# Designing a Nanobody Against a Flavobacterium Helix-Turn-Helix Protein

The target was a Flavobacterium protein containing a bacteriophage CI repressor helix-turn-helix domain. Its site spanned helices and loops rich in lysine, arginine, serine and threonine.

Target sequence: MNDATSRFLDVYEYLKTKKIVKNSRDFANELNISTSLFTEISKKRTNAGMIPIQNLIKKYKDIDANWLLTGEGSMIKNSSIEININYKELAEARLEIISLKDEKIEWLNKELKKKKGL

Starting nanobody: QVQLVESGGGLVQTGDSLRLSCAASGRTLSDLISGWFRQAPGKERELVAAIRSDEGTTYYADFAKGRFTISRDNAKNMLYLRMSSLKPEDTAVYYCAADDLDNDDFKAEYFDYWGQGTQVTVSS

Predicted starting complex, target first:
Amino acid sequence: MNDATSRFLDVYEYLKTKKIVKNSRDFANELNISTSLFTEISKKRTNAGMIPIQNLIKKYKDIDANWLLTGEGSMIKNSSIEININYKELAEARLEIISLKDEKIEWLNKELKKKKGL
Amino acid sequence: QVQLVESGGGLVQTGDSLRLSCAASGRTLSDLISGWFRQAPGKERELVAAIRSDEGTTYYADFAKGRFTISRDNAKNMLYLRMSSLKPEDTAVYYCAADDLDNDDFKAEYFDYWGQGTQVTVSS
């Protein structure tokens, strides 16, 4: 799988996370490609060709075509807004990770007390 | 990660009904495409029925139409296959399967999550 295909799939996950697309069938339909083609791309059996990439850029105007094809720059065209959004999302993800780690630590402490009979 | 565990298989007679159950864990079935495949001795796995993510639109193989009903209980995270008017040719191992990606072909190779299978044997 080439790097552009990897970024194509990153766009799918982004759009799904933002609830802009509901699932893989919805995404394939929005791009006017078959669900089988998207499945082959997602299962790493083929690369995203010119048609899926062109249709993605035509449908989702905010996606930066130069980033998609080359990896340079950012996924979203408006860099100042994108930078602020990315930092917020990163901070939220880091807070979620901290919360999960705190829960795991609490669980582990409870397990240690059980083994020690405390 | 998704675990699928089938139950409800067994030996029955021609004309009988049988309900297969599949308990899913790790993920909510409403977020997945899921379905039943079967494999008779010496044959490839073939789709029996599928149910799409979210809205739950169903699809049936031609041999299953009118005899089999797929359903999903989201509260219990269970997938079911009710089989009626069973025939000896329905004898097979029945597999619960699921995947993150909806597709229109329902090919077995497109499903990443599989149960262990449950044997259904229909005697004449």
């Amino acid at each position: 799988m080439n790097d552009a295909t990897s970024r194509f799939l990153d766009v799918y996950e982004y759009l799904k996370t933002k609830k802009i697309v509901k699932n893989s069938r919805d995404f394939a339909n929005e791009l006017n490609i078959s669900t089988s083609l998207f499945t082959e791309i997602s299962k790493k059996r083929t690369n995203a060709g010119m048609i899926p990439i062109q249709n993605l850029i035509k449908k989702y105007k905010d996606i930066d075509a130069n980033w998609l094809l080359t990896g340079e720059g950012s996924m979203i065209k408006n860099s100042s807004i994108e930078i602020n959004i990315n930092y917020k999302e990163l901070a939220e993800a880091r807070l979620e990770i901290i919360s999960l780690k705190d829960e795991k630590i609490e669980w582990l402490n409870k397990e240690l007390k059980k083994k020690k009979g405390l | 990660q998704v675990q699928l565990v089938e139950s409800g298989g067994g030996l029955v007679q021609t004309g009988d009904s049988l309900r297969l159950s599949c308990a899913a864990s790790g993920r909510t079935l409403s977020d997945l495409i899921s379905g039943w495949f079967r494999q008779a001795p010496g044959k490839e796995r073939e789709l029996v029925a599928a149910i799409r993510s979210d809205e739950g639109t169903t699809y049936y193989a031609d041999f299953a139409k009118g005899r089999f009903t797929i359903s999903r209980d989201n509260a219990k995270n269970m997938l079911y296959l009710r089989m009626s008017s069973l025939k000896p040719e329905d004898t097979a191992v029945y597999y619960c399967a699921a995947d993150d990606l909806d597709n229109d072909d329902f090919k077995a190779e497109y499903f990443d999550y599989w149960g262990q299978g449950t044997q259904v044997t229909v005697s004449s």

All structures and binding outcomes here were predicted by computer, not measured. Residues are numbered sequentially along each chain, not by an antibody scheme.

Initially, the binder's CDR2 loop faced target Lys22 and Arg25, while its CDR3 loop contacted Ser24, Arg25 and several residues from Thr35 to Arg45. Each variant was built on the best design so far, and only improvements were carried forward.

## 1. Leu101 to Trp

Binder Leu101, in CDR3, rested against target Ser24, Thr39, Ser42 and Lys43. Changing it to Trp reduced predicted binding. No reliable complex emerged, but the large indole ring may have exceeded the available space.

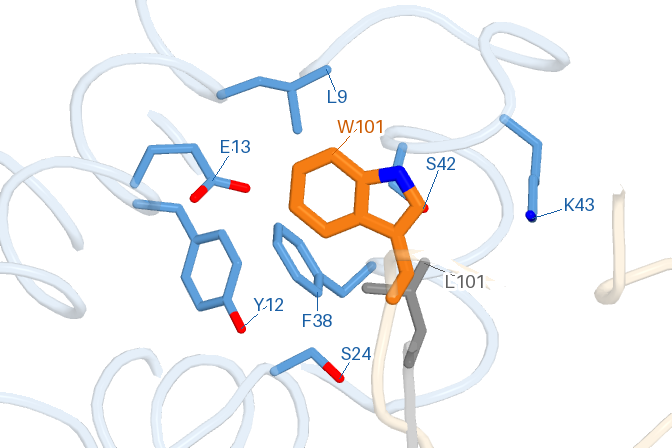
Binder Leu101 (gray) to Trp (orange), with target residues in blue, including Ser24, Ser42 and Lys43. Here and below, any dashes link polar atoms that lie close in one sampled model; the text goes by what most predictions agree on, which may be fewer bonds.

## 2. Asp112 to Tyr

In CDR3, binder Asp112 touched target Lys43 and formed a salt bridge with it. With Tyr there, predicted affinity fell. The binder's placement was uncertain, but losing the charge that paired with lysine was a plausible cause.

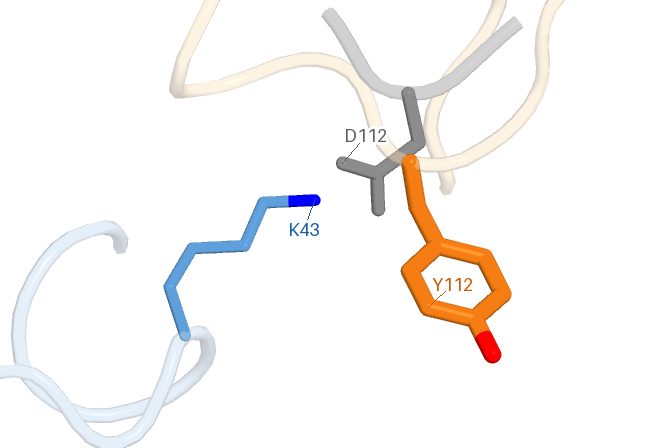
Asp112 to Tyr, beside target Lys43.

## 3. Arg52 to Leu and Tyr110 to Val

Binder Arg52, in CDR2, lay near the similarly charged target Arg25. Binder Tyr110, in CDR3, leaned on target Thr39 and Glu40 and hydrogen-bonded to the latter. The predicted effect of changing both was negative. Valine lacks tyrosine's reach and hydroxyl, but no dependable structure resulted, and neither change could be blamed alone.

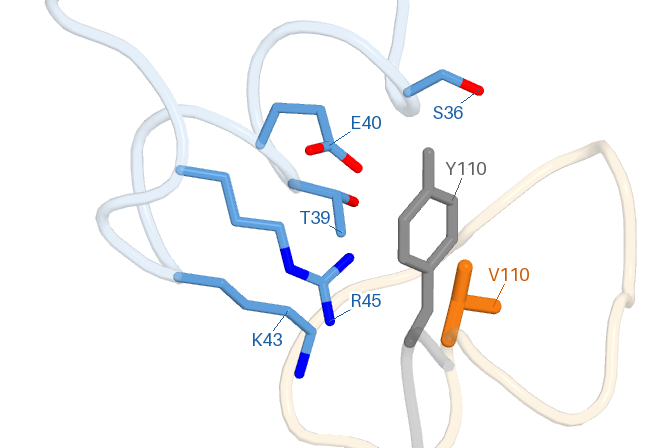
Tyr110 to Val, near target Thr39, Glu40 and Lys43.

## 4. Leu101 to Ile, Asp102 to Glu and Asp104 to Ser

Next to Leu101 and its packing contacts, binder Asp102 made a backbone hydrogen bond to target Ser24 and a salt bridge with Arg25. Binder Asp104 hydrogen-bonded to target Thr35. This variant was expected to be a weaker binder. Its contacts could not be established, though even modest changes in shape may together have disturbed CDR3.

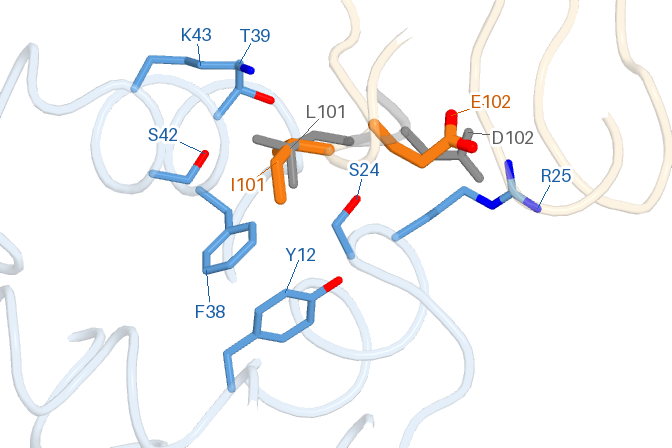
Leu101 to Ile and Asp102 to Glu, near target Ser24, Arg25 and Thr39.

## 5. Asp102 to Tyr

Binder Asp102, the salt-bridge partner of target Arg25, was next changed alone. Predicted binding was essentially unchanged, so the starting design stayed. Tyrosine kept the backbone bond to target Ser24 and lay against Arg25 and Thr35, while like-charge pairings elsewhere disappeared. These gains may have offset the lost salt bridge.

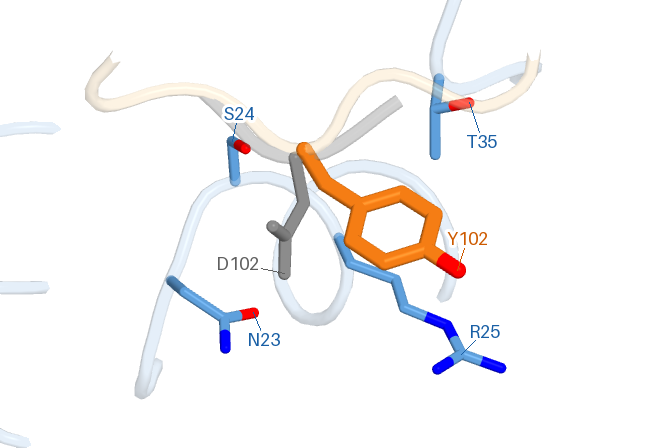
Asp102 to Tyr, with target Ser24, Arg25 and Thr35.

## 6. Leu101 to Pro and Asp112 to Gly

Binder Leu101 and Asp112 both touched target Lys43. Predicted affinity fell when they became Pro and Gly, and no trustworthy arrangement was found. Proline restricts the backbone and glycine loosens it, so the loop may have lost its shape along with its contacts.

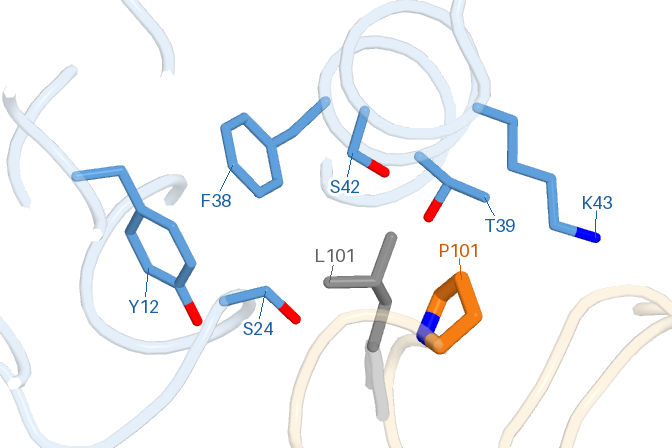
Leu101 to Pro, among target Ser24, Thr39, Ser42 and Lys43.

## 7. Glu55 to Asp and Asp105 to Glu

Binder Glu55, in CDR2, formed a salt bridge with target Lys22, and binder Asp105, in CDR3, hydrogen-bonded to target Ser36. Swapping the acids improved predicted binding, and both changes were kept.

Asp55 made no stable contact, while Glu105 retained the Ser36 bond. Binder Asn103 gained hydrogen bonds to target Thr35 and Ser36, although binder Glu109 and Tyr110 lost some contacts. A resettling of CDR3 may have accounted for the gain.

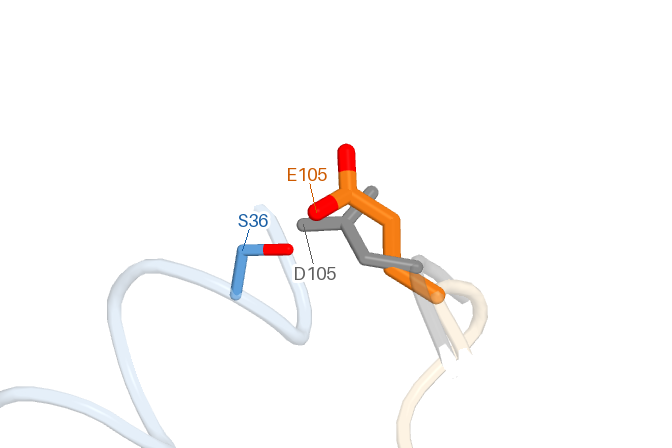
Asp105 to Glu, beside target Ser36.

## 8. Ile33 to Glu, Asp102 to Val and Asn103 to Leu

Binder Ile33, in CDR1, had no lasting target contact. Asp102 now rested on target Arg25 while bonding to Ser24, and Asn103 hydrogen-bonded to target Thr35, Ser36 and Thr39. Predicted affinity rose sharply, making this the best design so far.

Val102 kept the backbone bond and packed against target Asn23 and Arg25. Leu103 only grazed Thr39, and Glu33 remained without a partner. Binder Asp54 gained a salt bridge with Arg25 and Tyr110 recovered its contacts, but binder Asp104, Glu105 and Glu109 lost hydrogen bonds. This mixed exchange did not readily explain so large a gain, and no change was isolated.

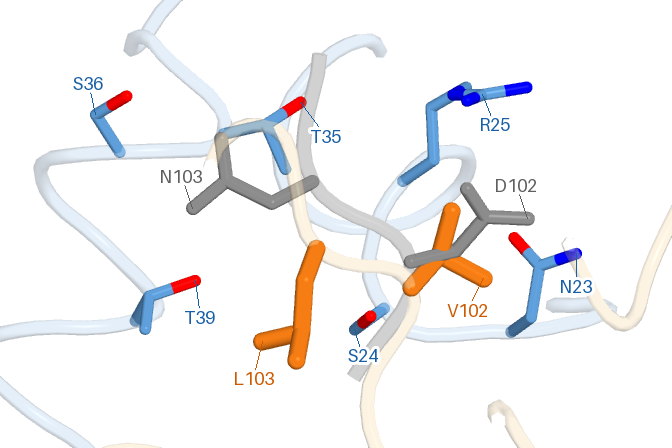
Asp102 to Val and Asn103 to Leu, with target Asn23, Arg25 and Thr39.

## 9. Asp54 to Asn

In CDR2, binder Asp54 paired with target Arg25. The predicted effect of substituting its amide counterpart was about neutral, and Asp stayed. Asn54 held no steady contact, suggesting that this salt bridge contributed little in that setting.

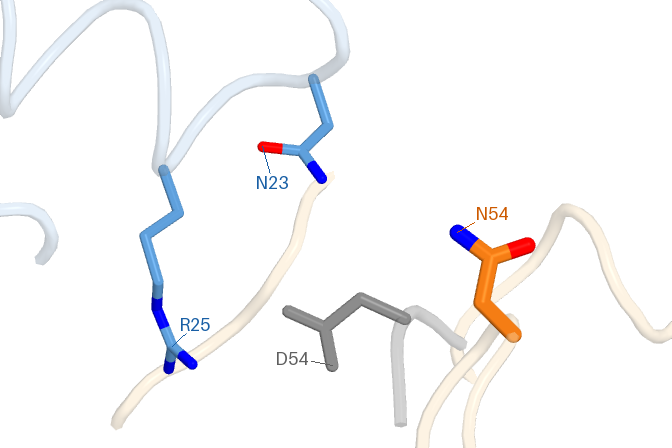
Asp54 to Asn, near target Asn23 and Arg25.

## 10. Arg52 to Glu and Leu101 to Gln

Binder Arg52 now pressed against target Arg25, while Leu101 still occupied its original patch. Changing both greatly reduced predicted binding, and the complex could not be modelled with confidence. An acid should complement Arg25, so the polar Gln101 was the likelier cause, although this variant could not separate them.

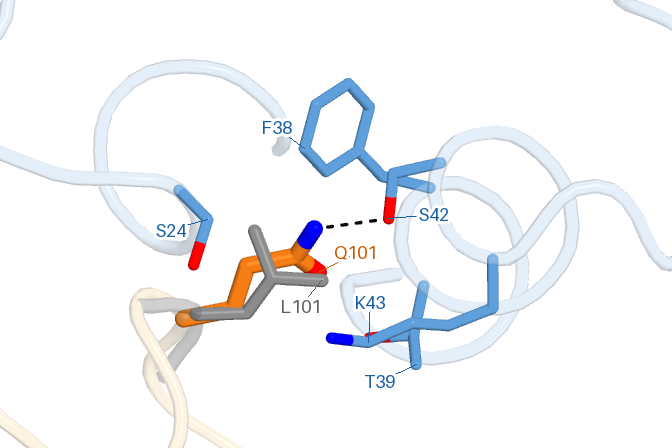
Leu101 to Gln, with target Ser24, Thr39, Ser42 and Lys43.

## 11. Leu101 to Asn

Binder Leu101, seated against target Ser24, Thr39, Ser42 and Lys43, became the similarly sized but polar Asn. The predicted effect was negative. Asn101 touched Ser24 and hydrogen-bonded to Ser42 but lost Thr39 and Lys43. The new bond apparently could not replace leucine's broader nonpolar packing.

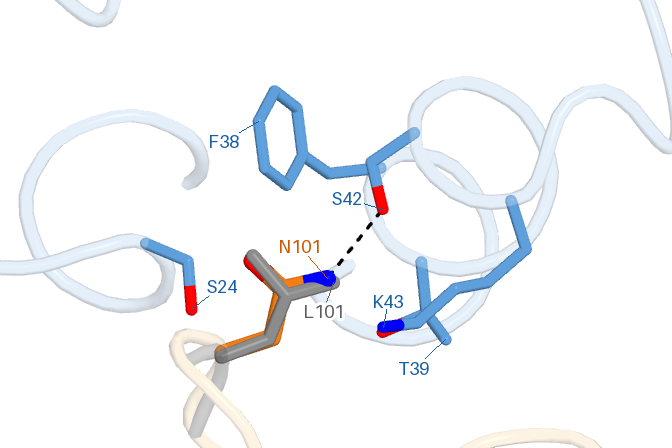
Leu101 to Asn, amid target Ser24, Thr39, Ser42 and Lys43.

## 12. Arg52 to Asp

Binder Arg52 still held its positive charge against target Arg25. With Asp in its place, the nanobody was expected to be a stronger binder, and the change was carried forward. Asp52 formed a salt bridge with Arg25, while binder Asp54 gained one with target Lys22 and a hydrogen bond to Asn23. Turning repulsion into attraction probably helped CDR2 settle onto the target.

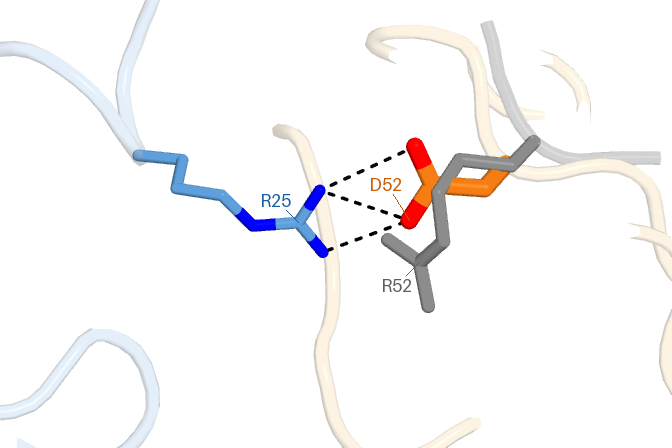
Arg52 to Asp, beside target Arg25.

## 13. Asp52 to Ala and Asp54 to Asn

Both binder acids paired with target Arg25, and Asp54 also engaged Lys22 and Asn23. Neutralizing them lowered predicted affinity. Ala52 had no persistent contact, and Asn54 merely brushed Arg25. Negative charge in CDR2 therefore seemed useful, although Asp54 had appeared dispensable in variant 9, when it made fewer contacts.

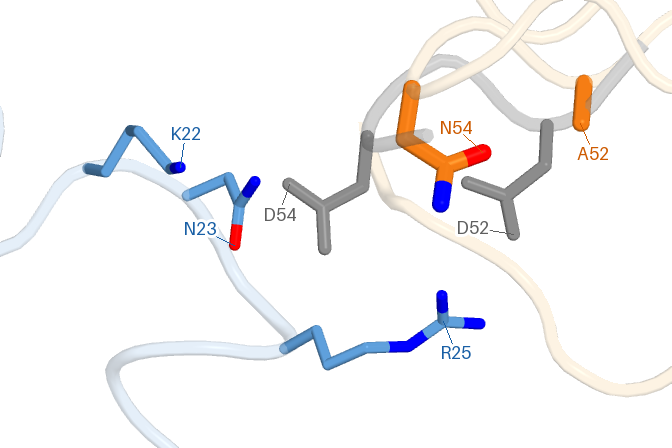
Asp52 to Ala and Asp54 to Asn, with target Lys22, Asn23 and Arg25.

## 14. Leu101 to His and Asp104 to Asn

Binder Leu101 retained its usual packing, and Asp104 by now touched target Thr35 and formed a salt bridge with Arg25. Predicted affinity fell steeply with both changed. No convincing binding geometry emerged; a polar ring replacing leucine, the lost charge, or both could have been responsible.

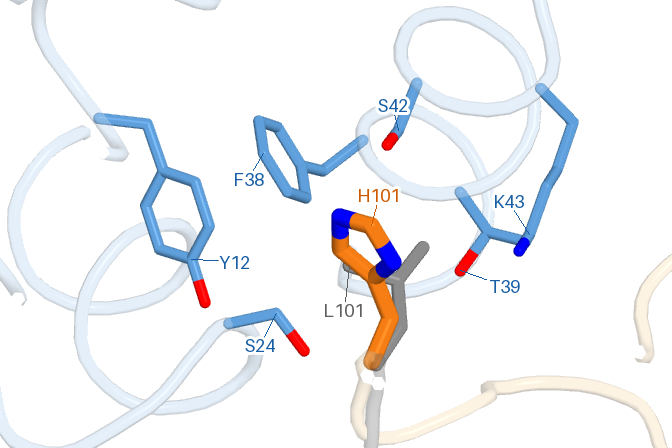
Leu101 to His, laid onto the earlier design's pose, near target Ser24, Thr39 and Lys43.

## 15. Val102, Leu103 and Tyr110 to Asp

Binder Val102 lay against target Asn23 and Arg25, Leu103 against Thr39, and Tyr110 against Thr39, Glu40 and Lys43. Making all three Asp had a strongly negative predicted effect.

Asp102 and Asp103 made new hydrogen bonds, and Asp110 formed a salt bridge with target Arg45 but sat near the negative Glu40. Binder Asp54 also lost its links to Asn23 and Arg25. Repulsion, reduced packing and the cost of stripping water from the acids probably outweighed the new bonds.

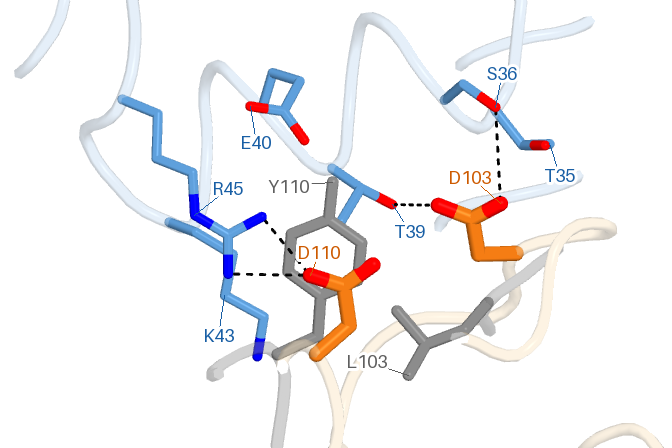
Tyr110 to Asp and Leu103 to Asp, with target Ser36, Thr39, Glu40 and Arg45.

## The final design

Variant 12 was the best overall, with predicted binding far better than at the start. It carried Ile33 to Glu, Arg52 to Asp, Glu55 to Asp, Asp102 to Val, Asn103 to Leu and Asp105 to Glu, and its interface was modelled confidently.

Final nanobody: QVQLVESGGGLVQTGDSLRLSCAASGRTLSDLESGWFRQAPGKERELVAAIDSDDGTTYYADFAKGRFTISRDNAKNMLYLRMSSLKPEDTAVYYCAADDLVLDEFKAEYFDYWGQGTQVTVSS

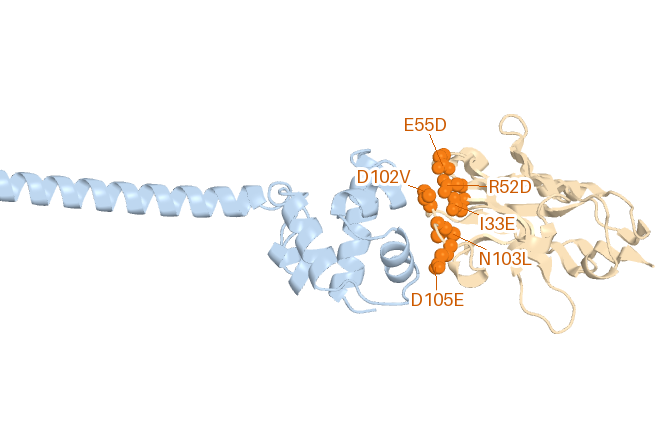
The final complex, with the target pale blue, the binder pale orange and side chains differing from the start as orange spheres.

## What the target wants from a binder

The predictions favored acids placed opposite the target's basic residues: binder Asp52, Asp54 and Asp104 around target Arg25, Asp54 also at Lys22, and Asp112 and the untested Asp99 at Lys43.

They also favored uncharged packing in CDR3. Binder Leu101 appeared central, since every variant replacing it fared worse. Val102, Leu103 and Tyr110 extended that surface, though their individual contributions were not isolated, and position 102 also tolerated tyrosine.

The predictions argued against a positive charge facing Arg25, a bulky or polar residue at binder position 101, removing the acid at 112, and replacing the packing residues wholesale with acids, particularly near target Glu40.